User: The target is a glycosyl hydrolase family 32 C-terminal domain-containing protein from Gordonia spumicola, possibly just one domain of it, and the binder is an 83-residue minibinder.

Target sequence: MTGGRPTLTSHVVDPISTGGSIVYRKNDVRLRVGSTTLPPQRRAYRASVVVEPDGADSVSLVLRASNDQSEHTEIRYDTAAHRLSVDRTRSGDVLFGPLFPSVSSATVPLQNGRLTLDVYVDSSSVEVFAQDGQYCVTNLVYPKPSSTGMTVVSRGGRAMLRELTVTAYPATR

Starting binder: SRTFRPRQRLADLKVGESTTTSRTAPDDDGNSTADVTIRQTQLPDGTLELRITVTLDGKTYDYEQKHLAKSKYPREFTLTDPN

How does this design sit on the target?

Model: All structures and binding effects discussed here are computed, not measured. The binder's sixth strand and the loop before it pair with a stretch of the target, forming backbone hydrogen bonds from binder P74, E76, T78 and T80 to target V13, H11, T9 and T7. Binder Y63, F77 and L79 gather around target L8, while binder Y73 rests against target V12 and I16. Salt bridges join binder R75 to target E127 and binder D45 to target R88.

User: Taking that as the reference, does D45K make the binder stick better?

Model: No, predicted binding is far worse. This loop aspartate pairs with target R88, whereas the lysine lies against target L99 and S102. Replacing an attraction with a like charge is a plausible cause, though binder F4 also loses its contact with target L8. The starting design remains the reference.

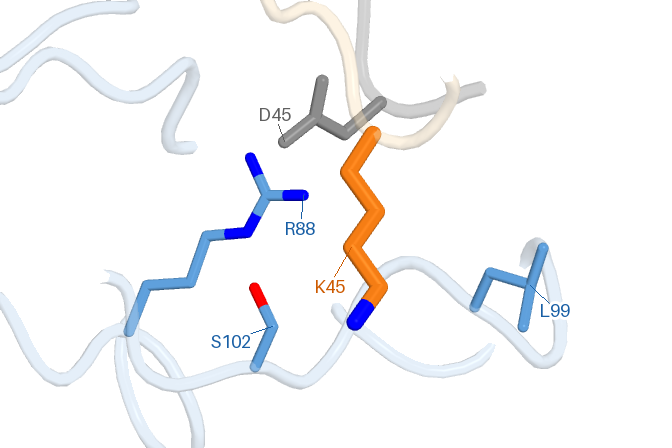
D45K is shown with the old side chain in gray, the new one in orange, and target R88, L99 and S102 in blue. The close-ups each come from a single predicted structure, whose polar contacts are dashed; some don't hold up in repeat predictions, and the text doesn't count them.

User: After H67Q, does the binder bind more or less avidly?

Model: More avidly, by prediction. The histidine in strand five lies against target C136, while the glutamine only grazes target T138. Elsewhere, binder S71 gains a hydrogen bond to target E127, binder Y73 reaches target Y120, and binder Q65 trades hydrogen bonds to the target backbone for contact with target L8. The benefit may therefore come from neighbours settling differently. This mutant becomes the reference.

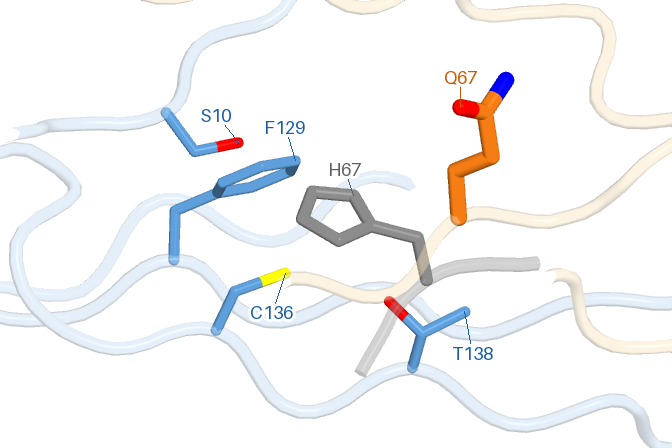
H67Q is shown with target S10, F129, C136 and T138.

User: What does Q65F+F77H do to the strength of the complex?

Model: It is predicted to weaken it. Binder Q65 touches target L8, and the phenylalanine extends across target T9, S10 and C136 as well. On the next strand, binder H77 gives up the old ring's contact with target L8 and hydrogen-bonds to target S10. The wider contact brings no net benefit, and neither substitution can be blamed alone. The reference is unchanged.

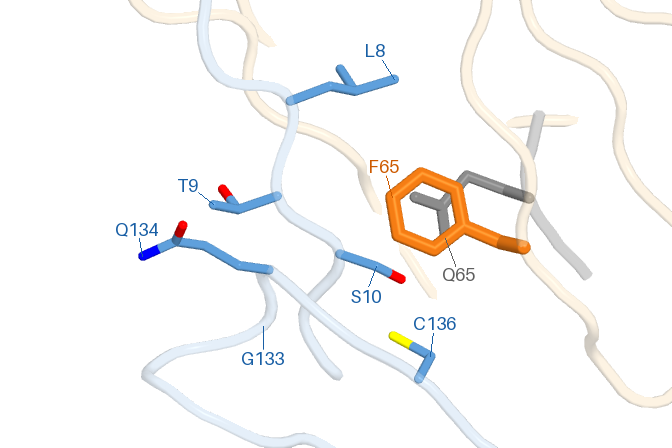
Q65F is shown with target L8, T9, S10 and C136.

User: Should I expect Y63I+L79Y to leave binding intact, or change it?

Model: Expect a large change for the worse. In the reference, binder Y63 and L79 both lean on target L8, and the tyrosine hydrogen-bonds to the backbone of target P6. Isoleucine cannot make that bond, and a tyrosine at binder position 79 may crowd the patch. This is conjecture, because the mutant cannot be placed reliably on the target. The pair is dropped.

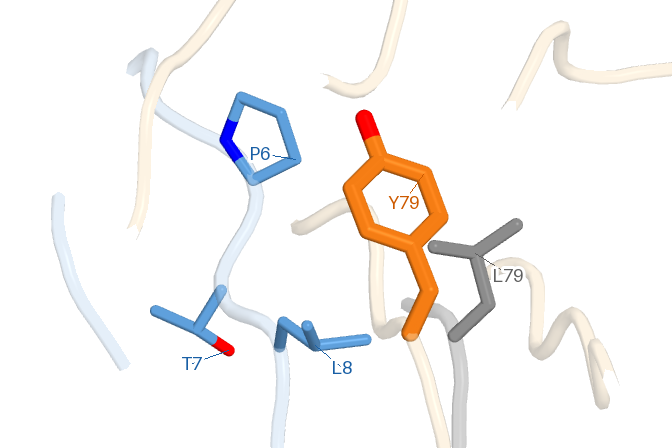
L79Y is shown with target P6, T7 and L8.

User: In which direction does E76D push binding?

Model: Downward, in the prediction. The aspartate keeps the backbone hydrogen bond with target H11 and adds contact with target V13, so the contacts do not explain the loss. Aspartate generally suits strands less well than glutamate, which could matter in this paired segment. The reference keeps E76.

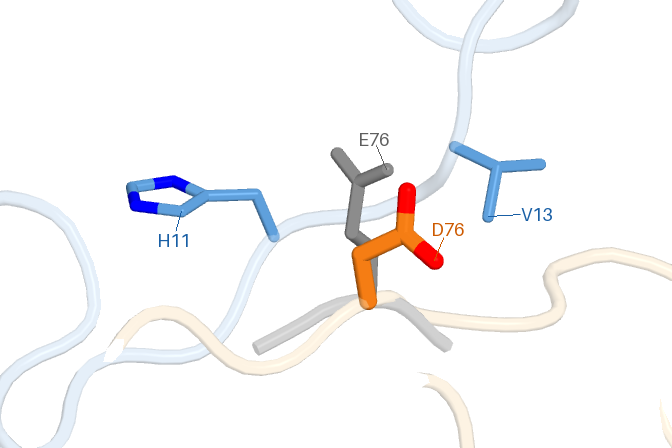
E76D is shown with target H11 and V13.

User: Does L56M+Y73L make the binder stick better?

Model: No, modelled binding is worse. Methionine sits more fully against target P6 than leucine does. However, binder Y73 spans target V12, I16, Y120, V121, D122 and Y169, and its replacement loses V121, D122 and Y169, including a hydrogen bond to the V121 backbone. An underfilled pocket is a likely cause, though the substitutions are not separated. Neither is kept.

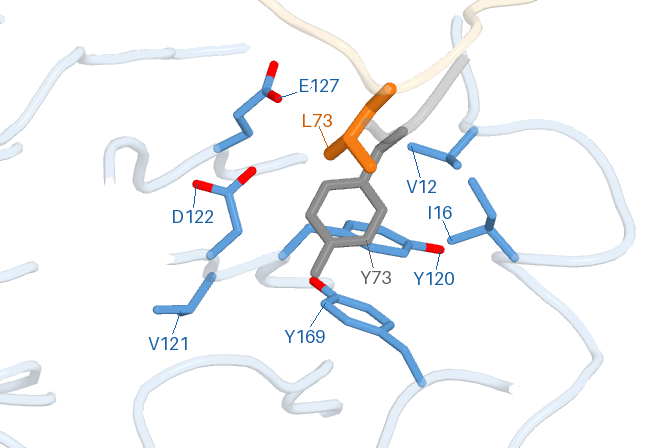
Y73L is shown with target V12, I16, Y120, V121, D122 and Y169.

User: After P74F+R75Y, is binding more or less avid?

Model: Far less avid, as computed, and no dependable bound arrangement emerges. In the reference, binder P74 nestles against target V13 and I16, while binder R75 pairs with target E127, hydrogen-bonds to target S10 and lies on target F129. Losing the proline's rigidity, the arginine's charge or both could be responsible. The reference stands.

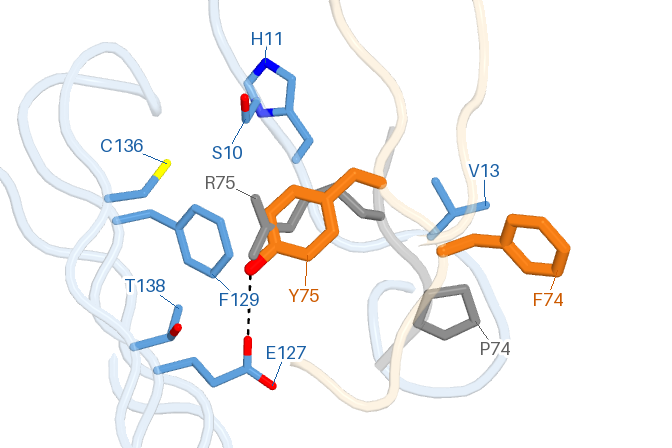
P74F+R75Y is shown with target S10, V13, E127 and F129.

User: What does R5E+Y63K+Q67E+D81N do to the strength of the complex?

Model: It weakens it greatly in the prediction, leaving the new contacts uncertain. Beforehand, binder R5 touches target V13, and binder Q67 and D81 only skim the surface. Binder Y63 is more involved, contacting target R5, P6 and L8, so exchanging its ring for a charged chain is a reasonable but unproven suspect. None of these carries forward.

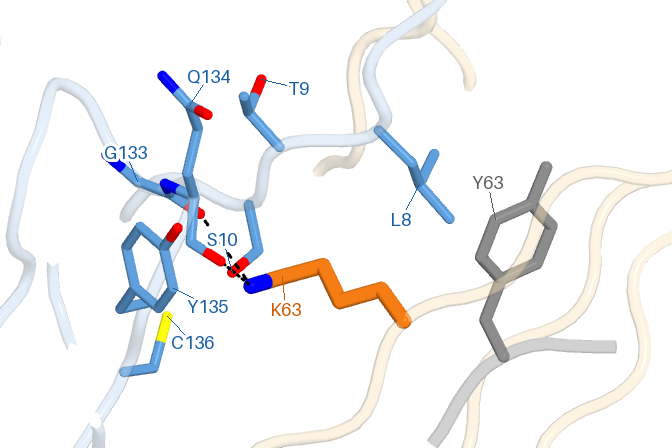
Y63K is shown with target L8, T9, G133, Q134 and Y135.

User: Should I expect E76R to leave binding intact, or change it?

Model: Expect it to stay about the same. Arginine preserves the backbone hydrogen bond with target H11 and adds a salt bridge to target D14. That bridge may earn little because water competes for both charges, so the backbone pairing seems to matter more than charge here. The reference retains glutamate.

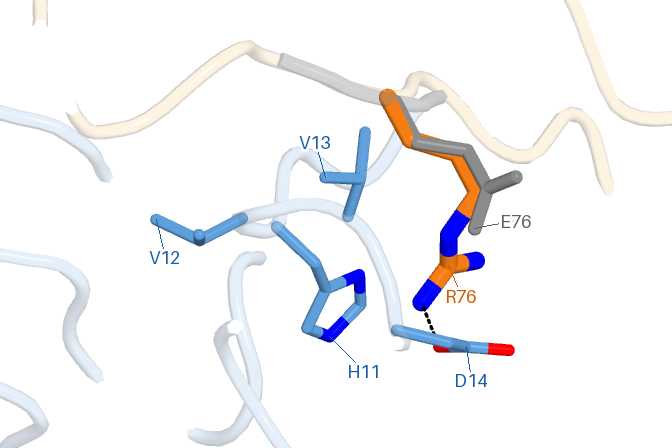
E76R is shown with target H11, V12, V13 and D14.

User: In which direction does L68P push binding?

Model: Nowhere much, as predicted binding stays put. Leucine and proline both rest against target E127, T138 and L140. This binder loop apparently accommodates proline's restricted backbone while covering the same patch. Leucine stays in the reference.

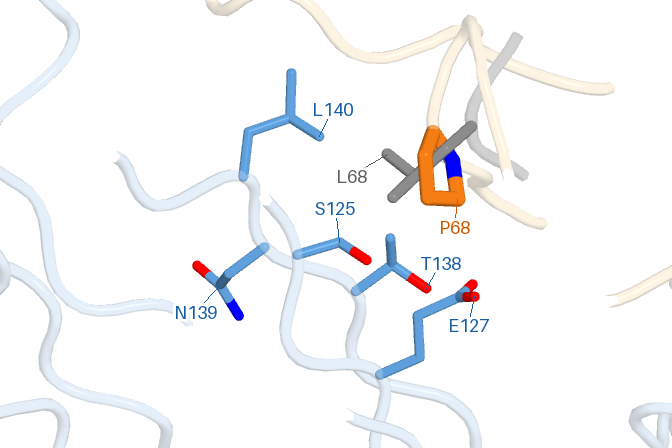
L68P is shown with target E127, T138 and L140.

User: Does L56I+D57Y+Q67L+N83D help the binder stick?

Model: No, it lowers predicted binding. Binder positions 56 and 67 still only brush target P6 and T138, respectively, and positions 57 and 83 have no lasting target contact before or after. Elsewhere, binder Y73 loses target Y120 and its hydrogen bond to target V121, and binder Q65 leaves target L8. The harm looks indirect and cannot be assigned to one substitution. The set is discarded.

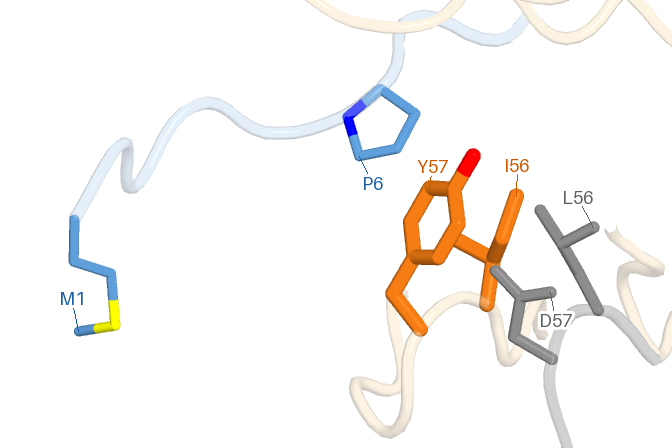
L56I+D57Y is shown with target M1 and P6.

User: After L56W+Y61D+K72R+F77H, does the binder bind more or less avidly?

Model: More avidly, the prediction suggests. Binder K72 hardly reaches the target, but arginine forms a salt bridge with target D122, touches target T172 and hydrogen-bonds to the backbone of target P170. Binder W56 settles against target P6, while binder D61 gives up that contact and keeps target R5. Binder H77 exchanges packing for a hydrogen bond to target S10. The arginine's reach is an appealing explanation, but the credit belongs to the whole set, which enters the reference.

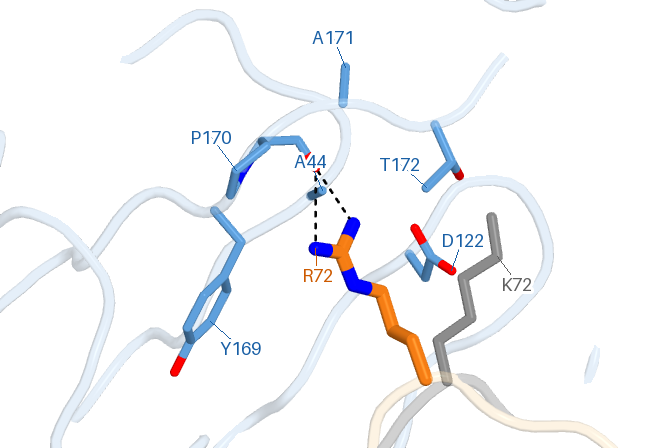
K72R is shown with target D122, Y169, P170 and T172.

User: What does R75K do to the strength of the complex?

Model: It sharply weakens the modelled complex. Lysine retains the salt bridge with target E127 and the contact with target F129, but loses arginine's hydrogen bond to target T138. Positive charge alone seems insufficient. This site probably suits arginine's flat guanidinium group, which can donate hydrogen bonds in several directions. The reference keeps R75.

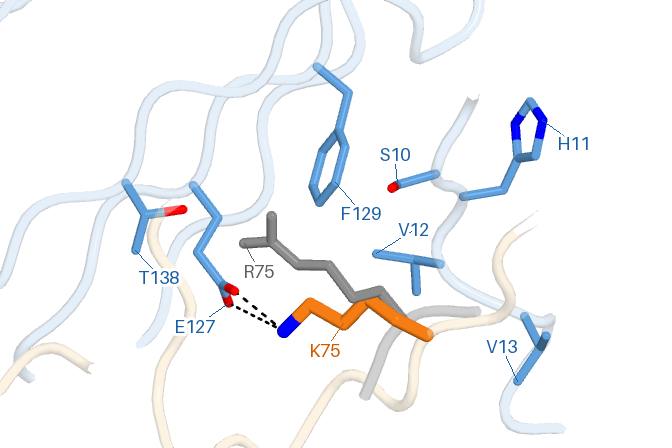
R75K is shown with target E127, F129 and T138.

User: Should I expect D61Y+R75K to leave binding intact, or change it?

Model: Expect it to become far worse. Restoring tyrosine at binder position 61 recovers contact with target P6. The lysine pairs with target E127 and touches target V12, yet again lacks the bond to target T138, and binder R72 loses its bond to target P170. Given its effect alone, R75K is the likely cause. The reference is unchanged.

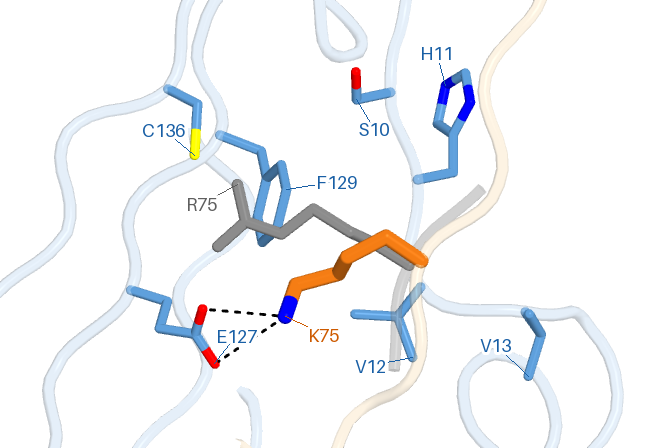
R75K is shown with target V12, E127 and F129.

User: In which direction does D61I+Y73F push binding?

Model: Upward, by prediction. Binder position 61 shifts from target R5 to target T7 and L8, a sensible setting for a hydrophobic, strand-favoring isoleucine. Binder Y63 also changes partners, leaving the backbone of target P6 for hydrogen bonds to that of target G133 and Q134. Binder F73 loses target D122 and the hydrogen bond to target V121 but keeps the other pocket contacts, suggesting that the ring matters more than the hydroxyl. Both substitutions join the reference, their separate effects unknown.

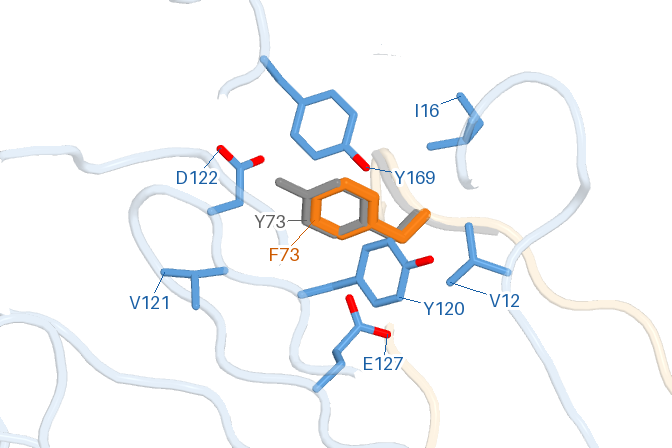
Y73F is shown with target V12, I16, Y120, V121 and Y169.

User: Does Q65Y make the binder stick better?

Model: No, computed binding is worse. Both side chains touch target C136, but only glutamine hydrogen-bonds to target S10. Together with the earlier mutant containing Q65F, this suggests that a slim polar side chain fits here better than an aromatic ring. The reference keeps Q65.

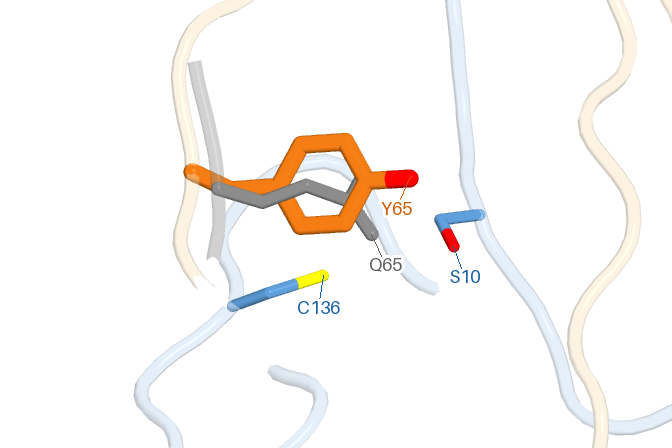
Q65Y is shown with target S10 and C136.

User: After Y63F+R72M+T78V+L79F, is binding more or less avid?

Model: Less avid, as modelled. Without its hydroxyl, binder residue 63 loses its hydrogen bonds to the backbone of target G133, Q134 and Y135. Binder M72 touches target D122 and Y169 but lacks arginine's salt bridge and hydrogen bond. Binder V78 keeps the backbone pairing with target T9 while losing a further bond to it, and binder residue 79 moves from target L8 to target P6 and T7. Lost polar contacts plausibly contribute, though no substitution is isolated. The reference stands.

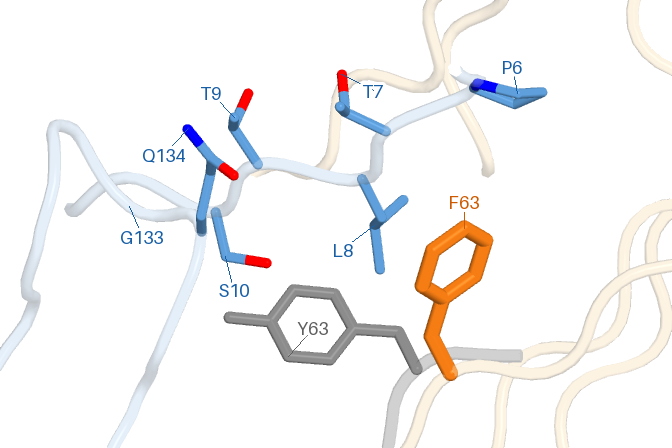
Y63F is shown with target T7, L8, T9, G133 and Q134.

User: Which design comes out best overall?

Model: The current reference, which carries L56W+Y61I+H67Q+K72R+Y73F+F77H relative to the start. It is predicted to bind far better than the starting design, with a confidently modelled interface.

Final binder: SRTFRPRQRLADLKVGESTTTSRTAPDDDGNSTADVTIRQTQLPDGTLELRITVTWDGKTIDYEQKQLAKSRFPREHTLTDPN

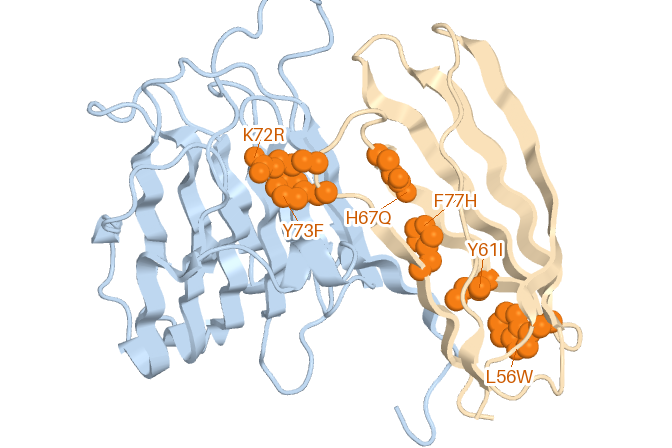
The whole final complex is shown with the target in pale blue, the binder in pale orange, and side chains that differ from the start as orange spheres.

User: What does this target want from a binder?

Model: The predictions favor backbone pairing between binder positions 74 to 80 and target residues 7 to 13, supported by specific side chains. The clearest is binder R75, beside target E127, F129 and T138. Single substitutions also favor glutamine over tyrosine at binder position 65 and over histidine at 67.

Combined substitutions point, less certainly, to an aromatic ring at binder position 73, tyrosine at 63 for bonding to the target backbone, and arginine at 72 facing target D122. The best design also places hydrophobic binder residues 56, 61 and 79 over target P6 to L8, and binder H77 against target S10.

The predictions tolerate proline at binder position 68 and arginine at 76. They disfavor lysine at 45 or 75, aspartate at 76, and the combinations that replace binder Y63, shrink residue 73 to leucine, or make both 74 and 75 aromatic.